# Designing a minibinder for a DUF6924 protein

The DUF6924 domain-containing protein from Streptomyces carminius, as modelled here, ends in a phenylalanine. That aromatic residue lies at the binding site, where a 66-residue minibinder rests its third helix against the target's helices and loops.

Target sequence: MVVRTDFSSEKRWNLLQQVLEPDERHSFTSYVEFVDDPAYRDVAPERFLELVSADGPGAGFLFVADRIALLDDEFPLVVLGLSRYKERGTTFRTCAFEVDAVSGNLSVCHMGFDEFAEAVDPDGVFRGF

Starting binder: SNVDEGAVARTVAYTLENLYNFGIGELEEIIKVLQKDAVEVSHNRVLESQVKHTIYKSRKRIAELQ

Modelled complex:
């Protein structure tokens, strides 16, 4: 799930959605749900720990499209840990190109949050291993 | 695609299971295999990431042994 928190540019938001849209001809692409609700304008990522139930069904992580993410050509999304384990409330950023790899590997529990968080570039953005 | 993704996944698992038992020479040979695998599985973004992660861990381990 990708939650929008910056509403300064519809063009940038629409472009992010195009970049993340799965190729329907290839059934192996990870699907992400987009949340475009003005109620989340400028909400800090950690607030979603309170807004999303830890006990509910769903992913153990969330992507946040904040102002930094929407202004940069690489769309460096915030990745927030939502699970009940040690990764809850931790964050790193990922470029949009790596969202499929991050989402897929976290979902199948092959890699933990730590594996991505430790492999970020010096600017705090994961751009692949 | 002619790549055997099951074989690639098994190589990833084998490498990680033995990461601390391998010497530098063995790790260098495994990295060469995994680099080819990463190219061949690039259409599968999840598996490609697993291969690249294993290369990354192998390189870190080589650095620890030097």
């Amino acid at each position: 799930m990708v939650v929008r928190t910056d509403f300064s540019s519809e063009k940038r938001w629409n472009l992010l959605q195009q970049v993340l849209e799965p190729d329907e001809r290839h059934s192996f692409t990870s699907y992400v749900e987009f949340v475009d609700d003005p109620a989340y304008r400028d909400v800090a990522p950690e607030r979603f720990l309170e807004l999303v139930s830890a006990d509910g069904p769903g992913a153990g992580f969330l992507f946040v499209a904040d102002r930094i993410a929407l202004l940069d050509d690489e769309f460096p999304l915030v990745v927030l840990g939502l699970s009940r384990y040690k990764e809850r409330g931790t964050t790193f950023r990922t470029c949009a190109f790596e969202v499929d790899a991050v989402s897929g590997n976290l979902s199948v529990c092959h890699m933990g949050f730590d594996e991505f968080a430790e492999a970020v570039d010096p600017d705090g953005v994961f751009r692949g291993f | 695609s002619n790549v055997d993704e099951g074989a690639v996944a098994r190589t990833v698992a084998y490498t990680l299971e033995n990461l601390y038992n391998f010497g530098i020479g063995e790790l260098e040979e495994i990295i060469k295999v995994l680099q080819k695998d990463a190219v061949e599985v690039s259409h599968n973004r999840v598996l490609e990431s697993q291969v690249k992660h294993t290369i990354y861990k192998s390189r870190k381990r080589i650095a620890e042994l030097q």

None of these binders has been made or assayed, so all structures and outcomes are computational predictions. Each trial makes substitutions in the best binder so far, called the current lead, and is compared with it.

## Along the third helix

Q: Binder H53 packs against target M111, E115 and F129 and hydrogen bonds to E115. What does H53Y do?

A: It is predicted to be neutral, and the starting design stays. Tyrosine keeps the packing without the hydrogen bond, suggesting that this bond is dispensable.

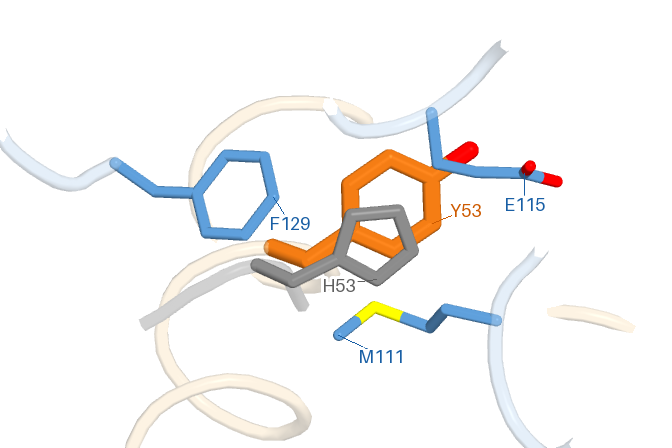
H53Y beside M111, E115 and F129, with the old side chain gray, the new one orange and target residues blue. Here and below, any dashes link polar atoms that lie close in one sampled model; the discussion ignores those that don't recur across predictions.

Q: Binder R45 touches target F97 and D100, bonds to the F97 backbone and forms a salt bridge with E98. Binder Y56 rests on target A119 and F129. How does R45L with Y56M fare?

A: The pair ranks worse, and no reliable binding mode emerges. Leucine cannot pair with an acid, though either substitution could be responsible.

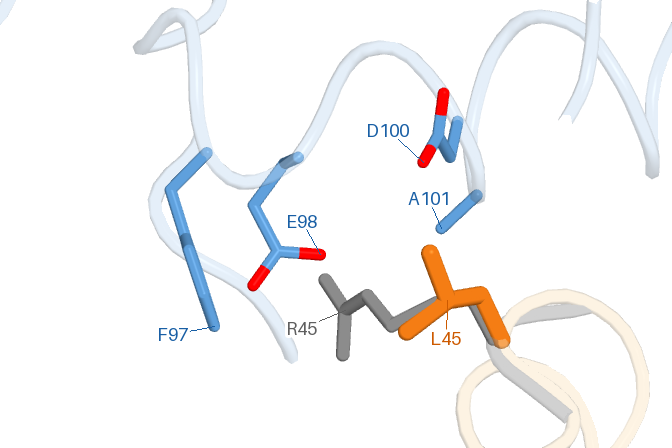
R45L, overlaid on the earlier pose, near target F97, E98 and D100.

Q: What about H53F with Y56M, replacing two binder rings that touch target F129?

A: This ranks far better and becomes the current lead. F53 packs against target M111, E115 and F129, while M56 keeps only F129. Nonpolar side chains probably suit this methionine and phenylalanine surface, but the credit cannot be divided.

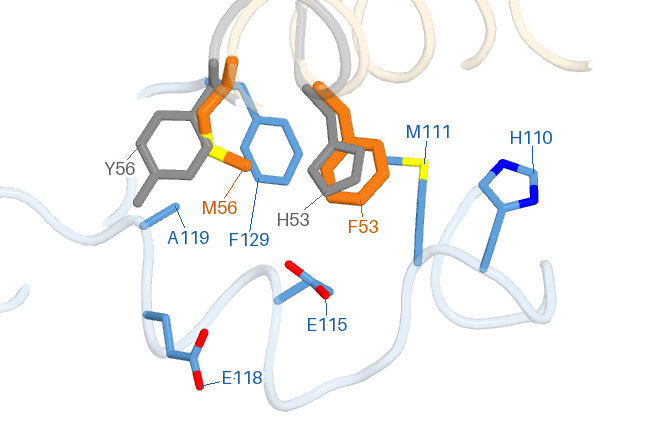
H53F and Y56M with target M111, E115 and F129.

Q: Binder S49 grazes target A101, N105, M111, F116 and F129, while R45 holds F97 and E98. What follows from R45L with S49K?

A: Affinity is expected to fall sharply, and the binder's placement becomes uncertain. The salt bridge is no longer possible, and lysine may fit poorly among largely nonpolar neighbors.

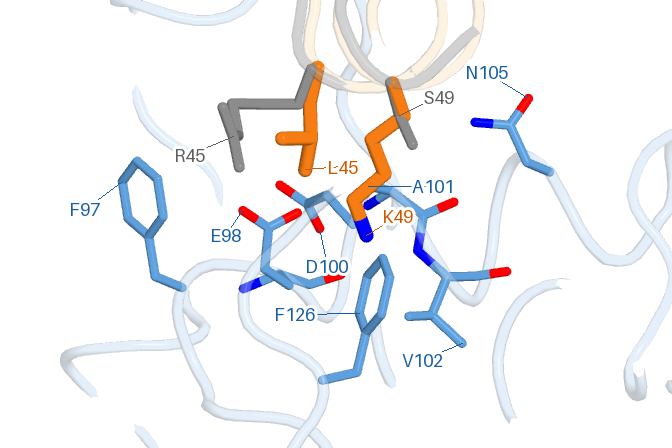
S49K and R45L, overlaid on the earlier pose, near target E98, A101 and N105.

Q: Binder V46 packs on target F28 and G104, its backbone bonding to N105. Binder K57 pairs with target E115. How does V46I with K57D compare?

A: It ranks far worse, with no dependable pose. Isoleucine might crowd a close fit, or aspartate might repel E115.

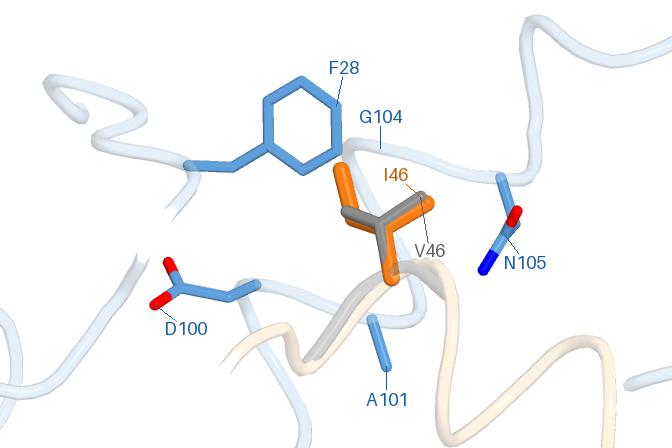
V46I, overlaid on the earlier pose, near target F28, G104 and N105.

## The first helix

Q: Binder N18 has no lasting contact with the target. What does N18E do?

A: It ranks worse. E18 makes no lasting contact either. Contacts shift elsewhere, including loss of the salt bridge from binder K57 to target E115, but nothing local explains the result.

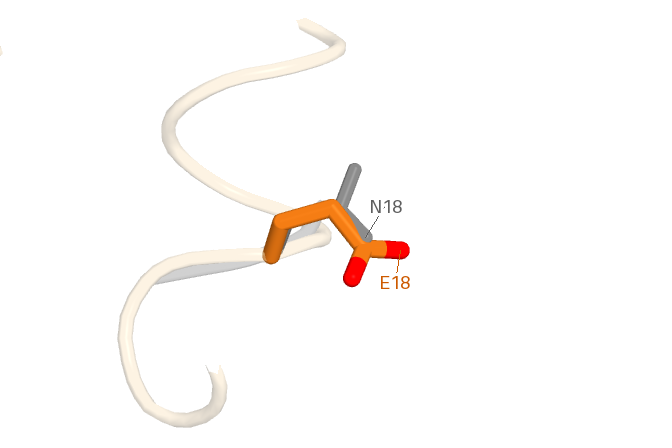
N18E, with no target residue close enough to draw.

## The acidic patch and the center of the site

Q: Binder R45 lies against target F97 and pairs with E98. What is the effect of R45Y?

A: The substitution is predicted to be strongly deleterious, leaving no trustworthy pose. A ring could pack against F97, but apparently cannot replace the positive charge.

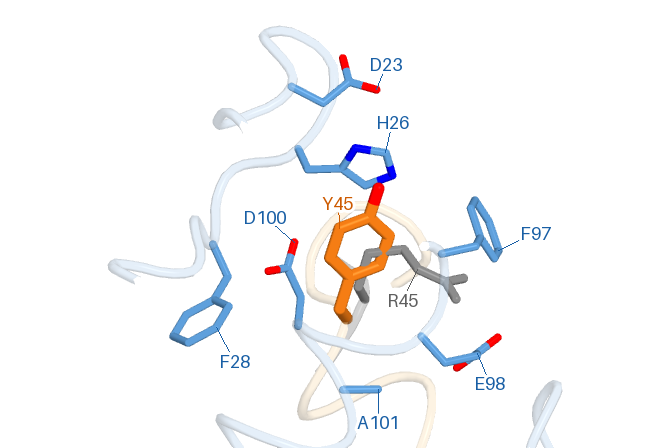
R45Y near target F97, E98 and D100.

Q: Binder Q50 hydrogen bonds to target N105 and touches M111. What happens when Q50E joins R45Q, at the contact with target F97 and E98?

A: The variant ranks far worse and finds no convincing placement. Glutamine lacks arginine's charge, and glutamate puts an acid beside nonpolar M111. Either may contribute.

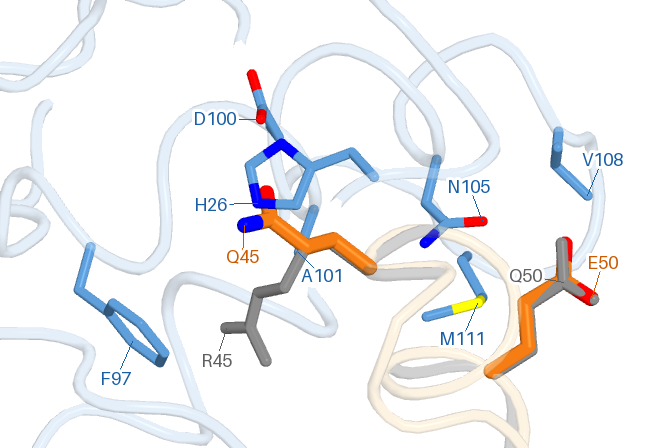
Q50E and R45Q, overlaid on the earlier pose, near target D100, N105 and M111.

Q: Binder S49 only brushes the target, while Q50 contacts its N105 and M111. How does S49N with Q50Y fare?

A: The pair is expected to enhance affinity and is carried forward. N49 packs on target A101 and F129 and takes over hydrogen bonding to N105, while Y50 covers H110 and M111. The two may usefully divide the polar and packing roles. Binder R45 also gains a salt bridge to target D100, while K57 loses its own.

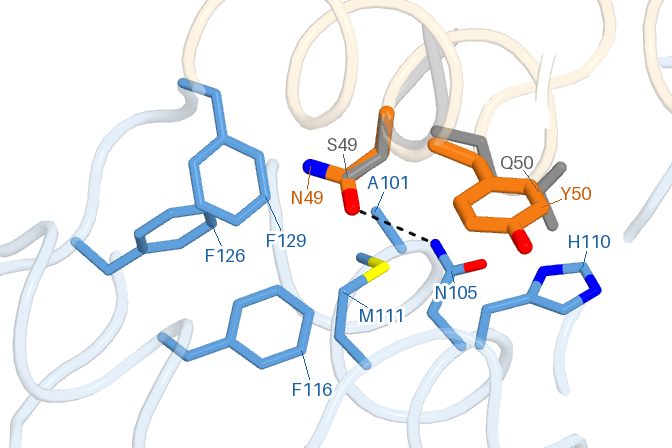
S49N and Q50Y with target A101, N105, H110, M111 and F129.

Q: What do N49M and Y50T do in place of that N105 bond and that packing on target H110 and M111?

A: Together they rank far worse. M49 reaches target E98, A101, V102, M111, F116, F126 and F129, and T50 bonds to N105. The wider reach may not repay the loss of the tyrosine's packing, or methionine may itself fit badly.

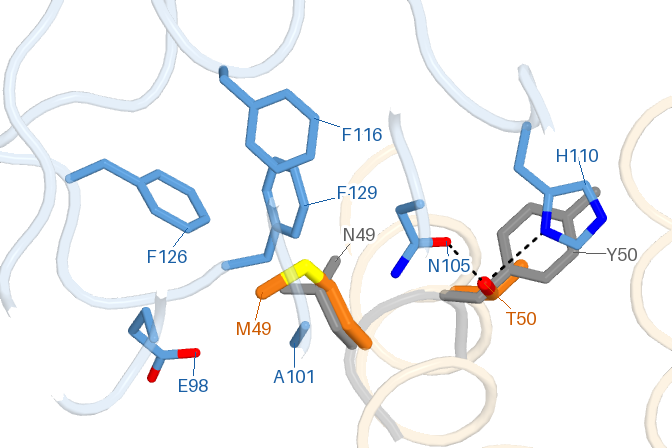
N49M and Y50T with target N105, H110, F116 and F126.

Q: Binder N49 bonds to target N105, and F53 packs on M111, E115 and F129. What comes of restoring the starting residues with N49S and F53H?

A: A large predicted loss of affinity follows, with no reliable pose. Serine may fall short of N105, and histidine offers a more polar ring, but their effects are not separated.

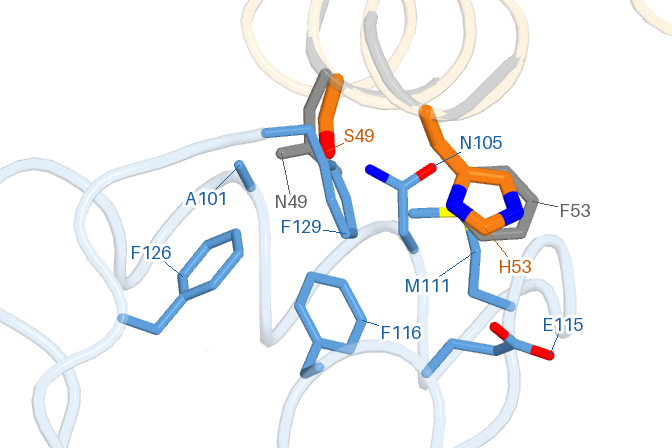
N49S and F53H, overlaid on the earlier pose, near target N105, M111 and F129.

Q: Binder R45 now touches target H26 and F97 and pairs with both E98 and D100. What does R45E do?

A: It ranks far worse and yields no credible complex. Glutamate probably repels these acids. Like leucine, tyrosine and glutamine, it removes the positive charge.

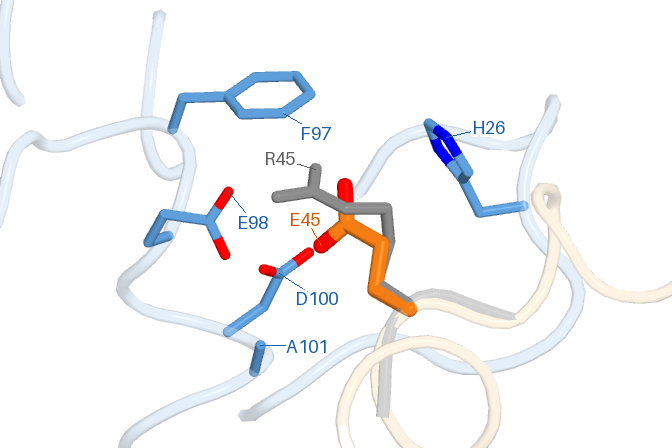
R45E, overlaid on the earlier pose, near target E98 and D100.

## Around the target's loops

Q: Binder A9, in the first helix, makes no persistent target contact. How does A9E fare?

A: It is predicted to be beneficial and enters the current lead. E9 hydrogen bonds to target H110, a reach that alanine lacks and a likely source of the gain.

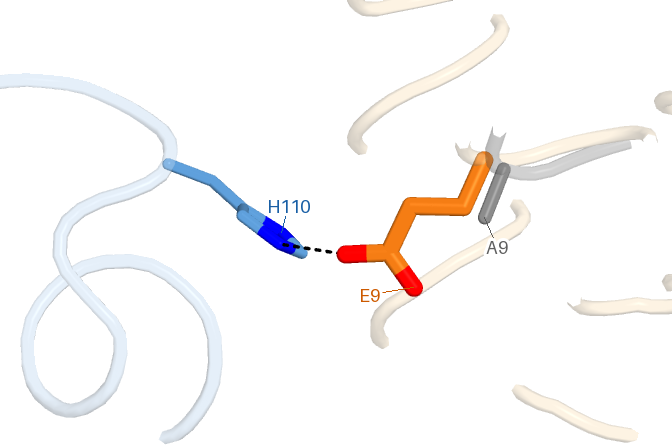
A9E with target H110.

Q: Binder loop residue N44 skims target S27 and F28, while N49 contacts A101, N105 and F129. What about N44Y with N49R?

A: This ranks far worse, and the pose is unresolved. Arginine may be too long for the central position, though the tyrosine could also interfere.

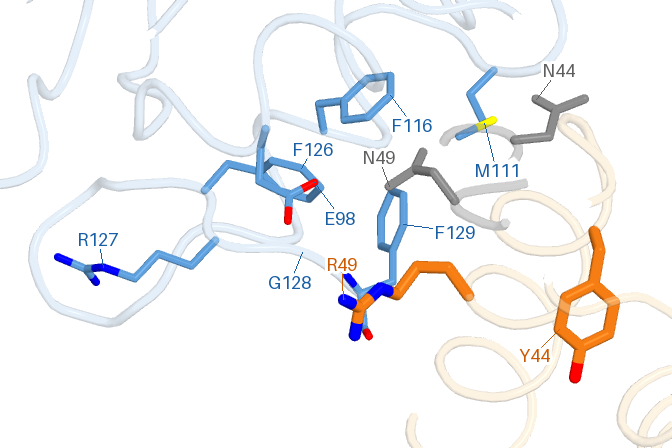
N49R and N44Y, overlaid on the earlier pose, near target M111, F116 and F129.

Q: Binder H43 shares a backbone hydrogen bond with target S27. What does H43N change?

A: The ranking is about the same, so H43 stays. Asparagine keeps the bond, as is reasonable for a contact between main chains.

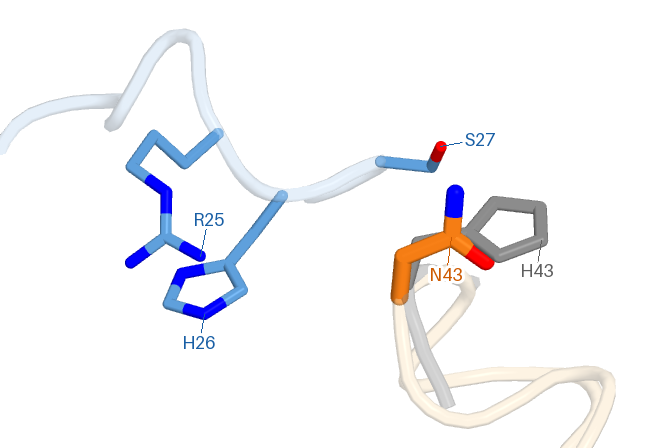
H43N with target R25, H26 and S27.

Q: How does N44T with N49F compare, altering the light touch on target S27 and F28 and the bond to N105?

A: It is expected to reduce affinity greatly, and no placement is dependable. Phenylalanine is bulky and cannot make asparagine's side-chain bond, but threonine's share is unknown.

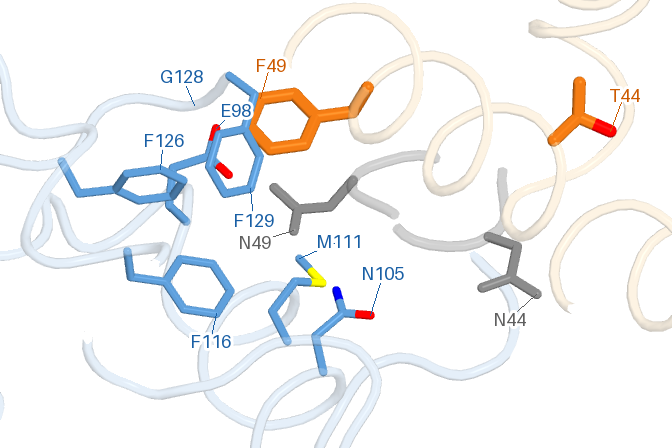
N49F and N44T, overlaid on the earlier pose, near target N105, F116 and F129.

Q: Binder E5 lightly touches target S27, and E9 bonds to H110. What results from E5S with E9R?

A: The pair ranks far worse, without a settled pose. Arginine cannot accept a hydrogen bond as glutamate does, which may matter at H110, although losing E5 could contribute.

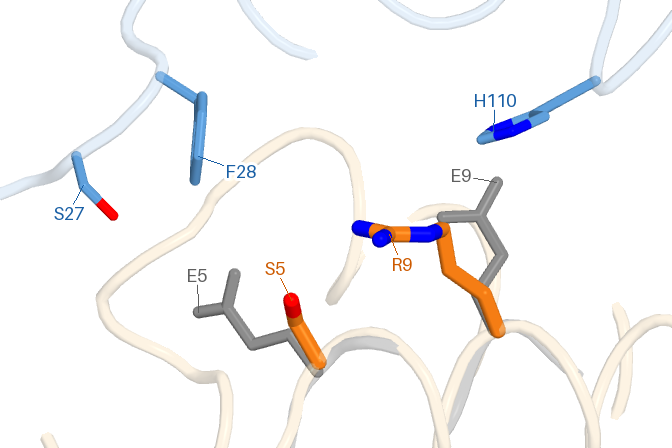
E9R and E5S, overlaid on the earlier pose, near target S27, F28 and H110.

## What the target asks of a binder

The best design carries A9E, S49N, Q50Y, H53F and Y56M. It ranks far better than the start, and its interface is predicted with confidence.

Final binder: SNVDEGAVERTVAYTLENLYNFGIGELEEIIKVLQKDAVEVSHNRVLENYVKFTIMKSRKRIAELQ

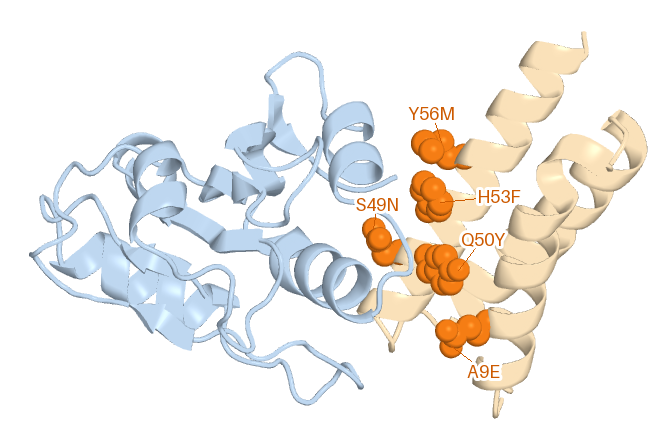
The final complex, with the target pale blue, the binder pale orange and side chains that differ from the start as orange spheres.

The predictions favor arginine at binder position 45, facing target E98 and D100, and glutamate at 9, reaching H110. They favor a compact polar asparagine at 49 for target N105, together with tyrosine at 50 over H110 and M111. Nonpolar F53 and M56 suit the surface around target F129. Support for these last four comes from paired substitutions. Binder V46 sits against target G104 and N105, while position 43 bonds through its backbone and tolerates asparagine.

The predictions argue most clearly against removing the positive charge at 45. They also disfavor an acid at 18 and, less certainly, long or bulky side chains at 49, an acid at 50 or 57, and arginine at 9.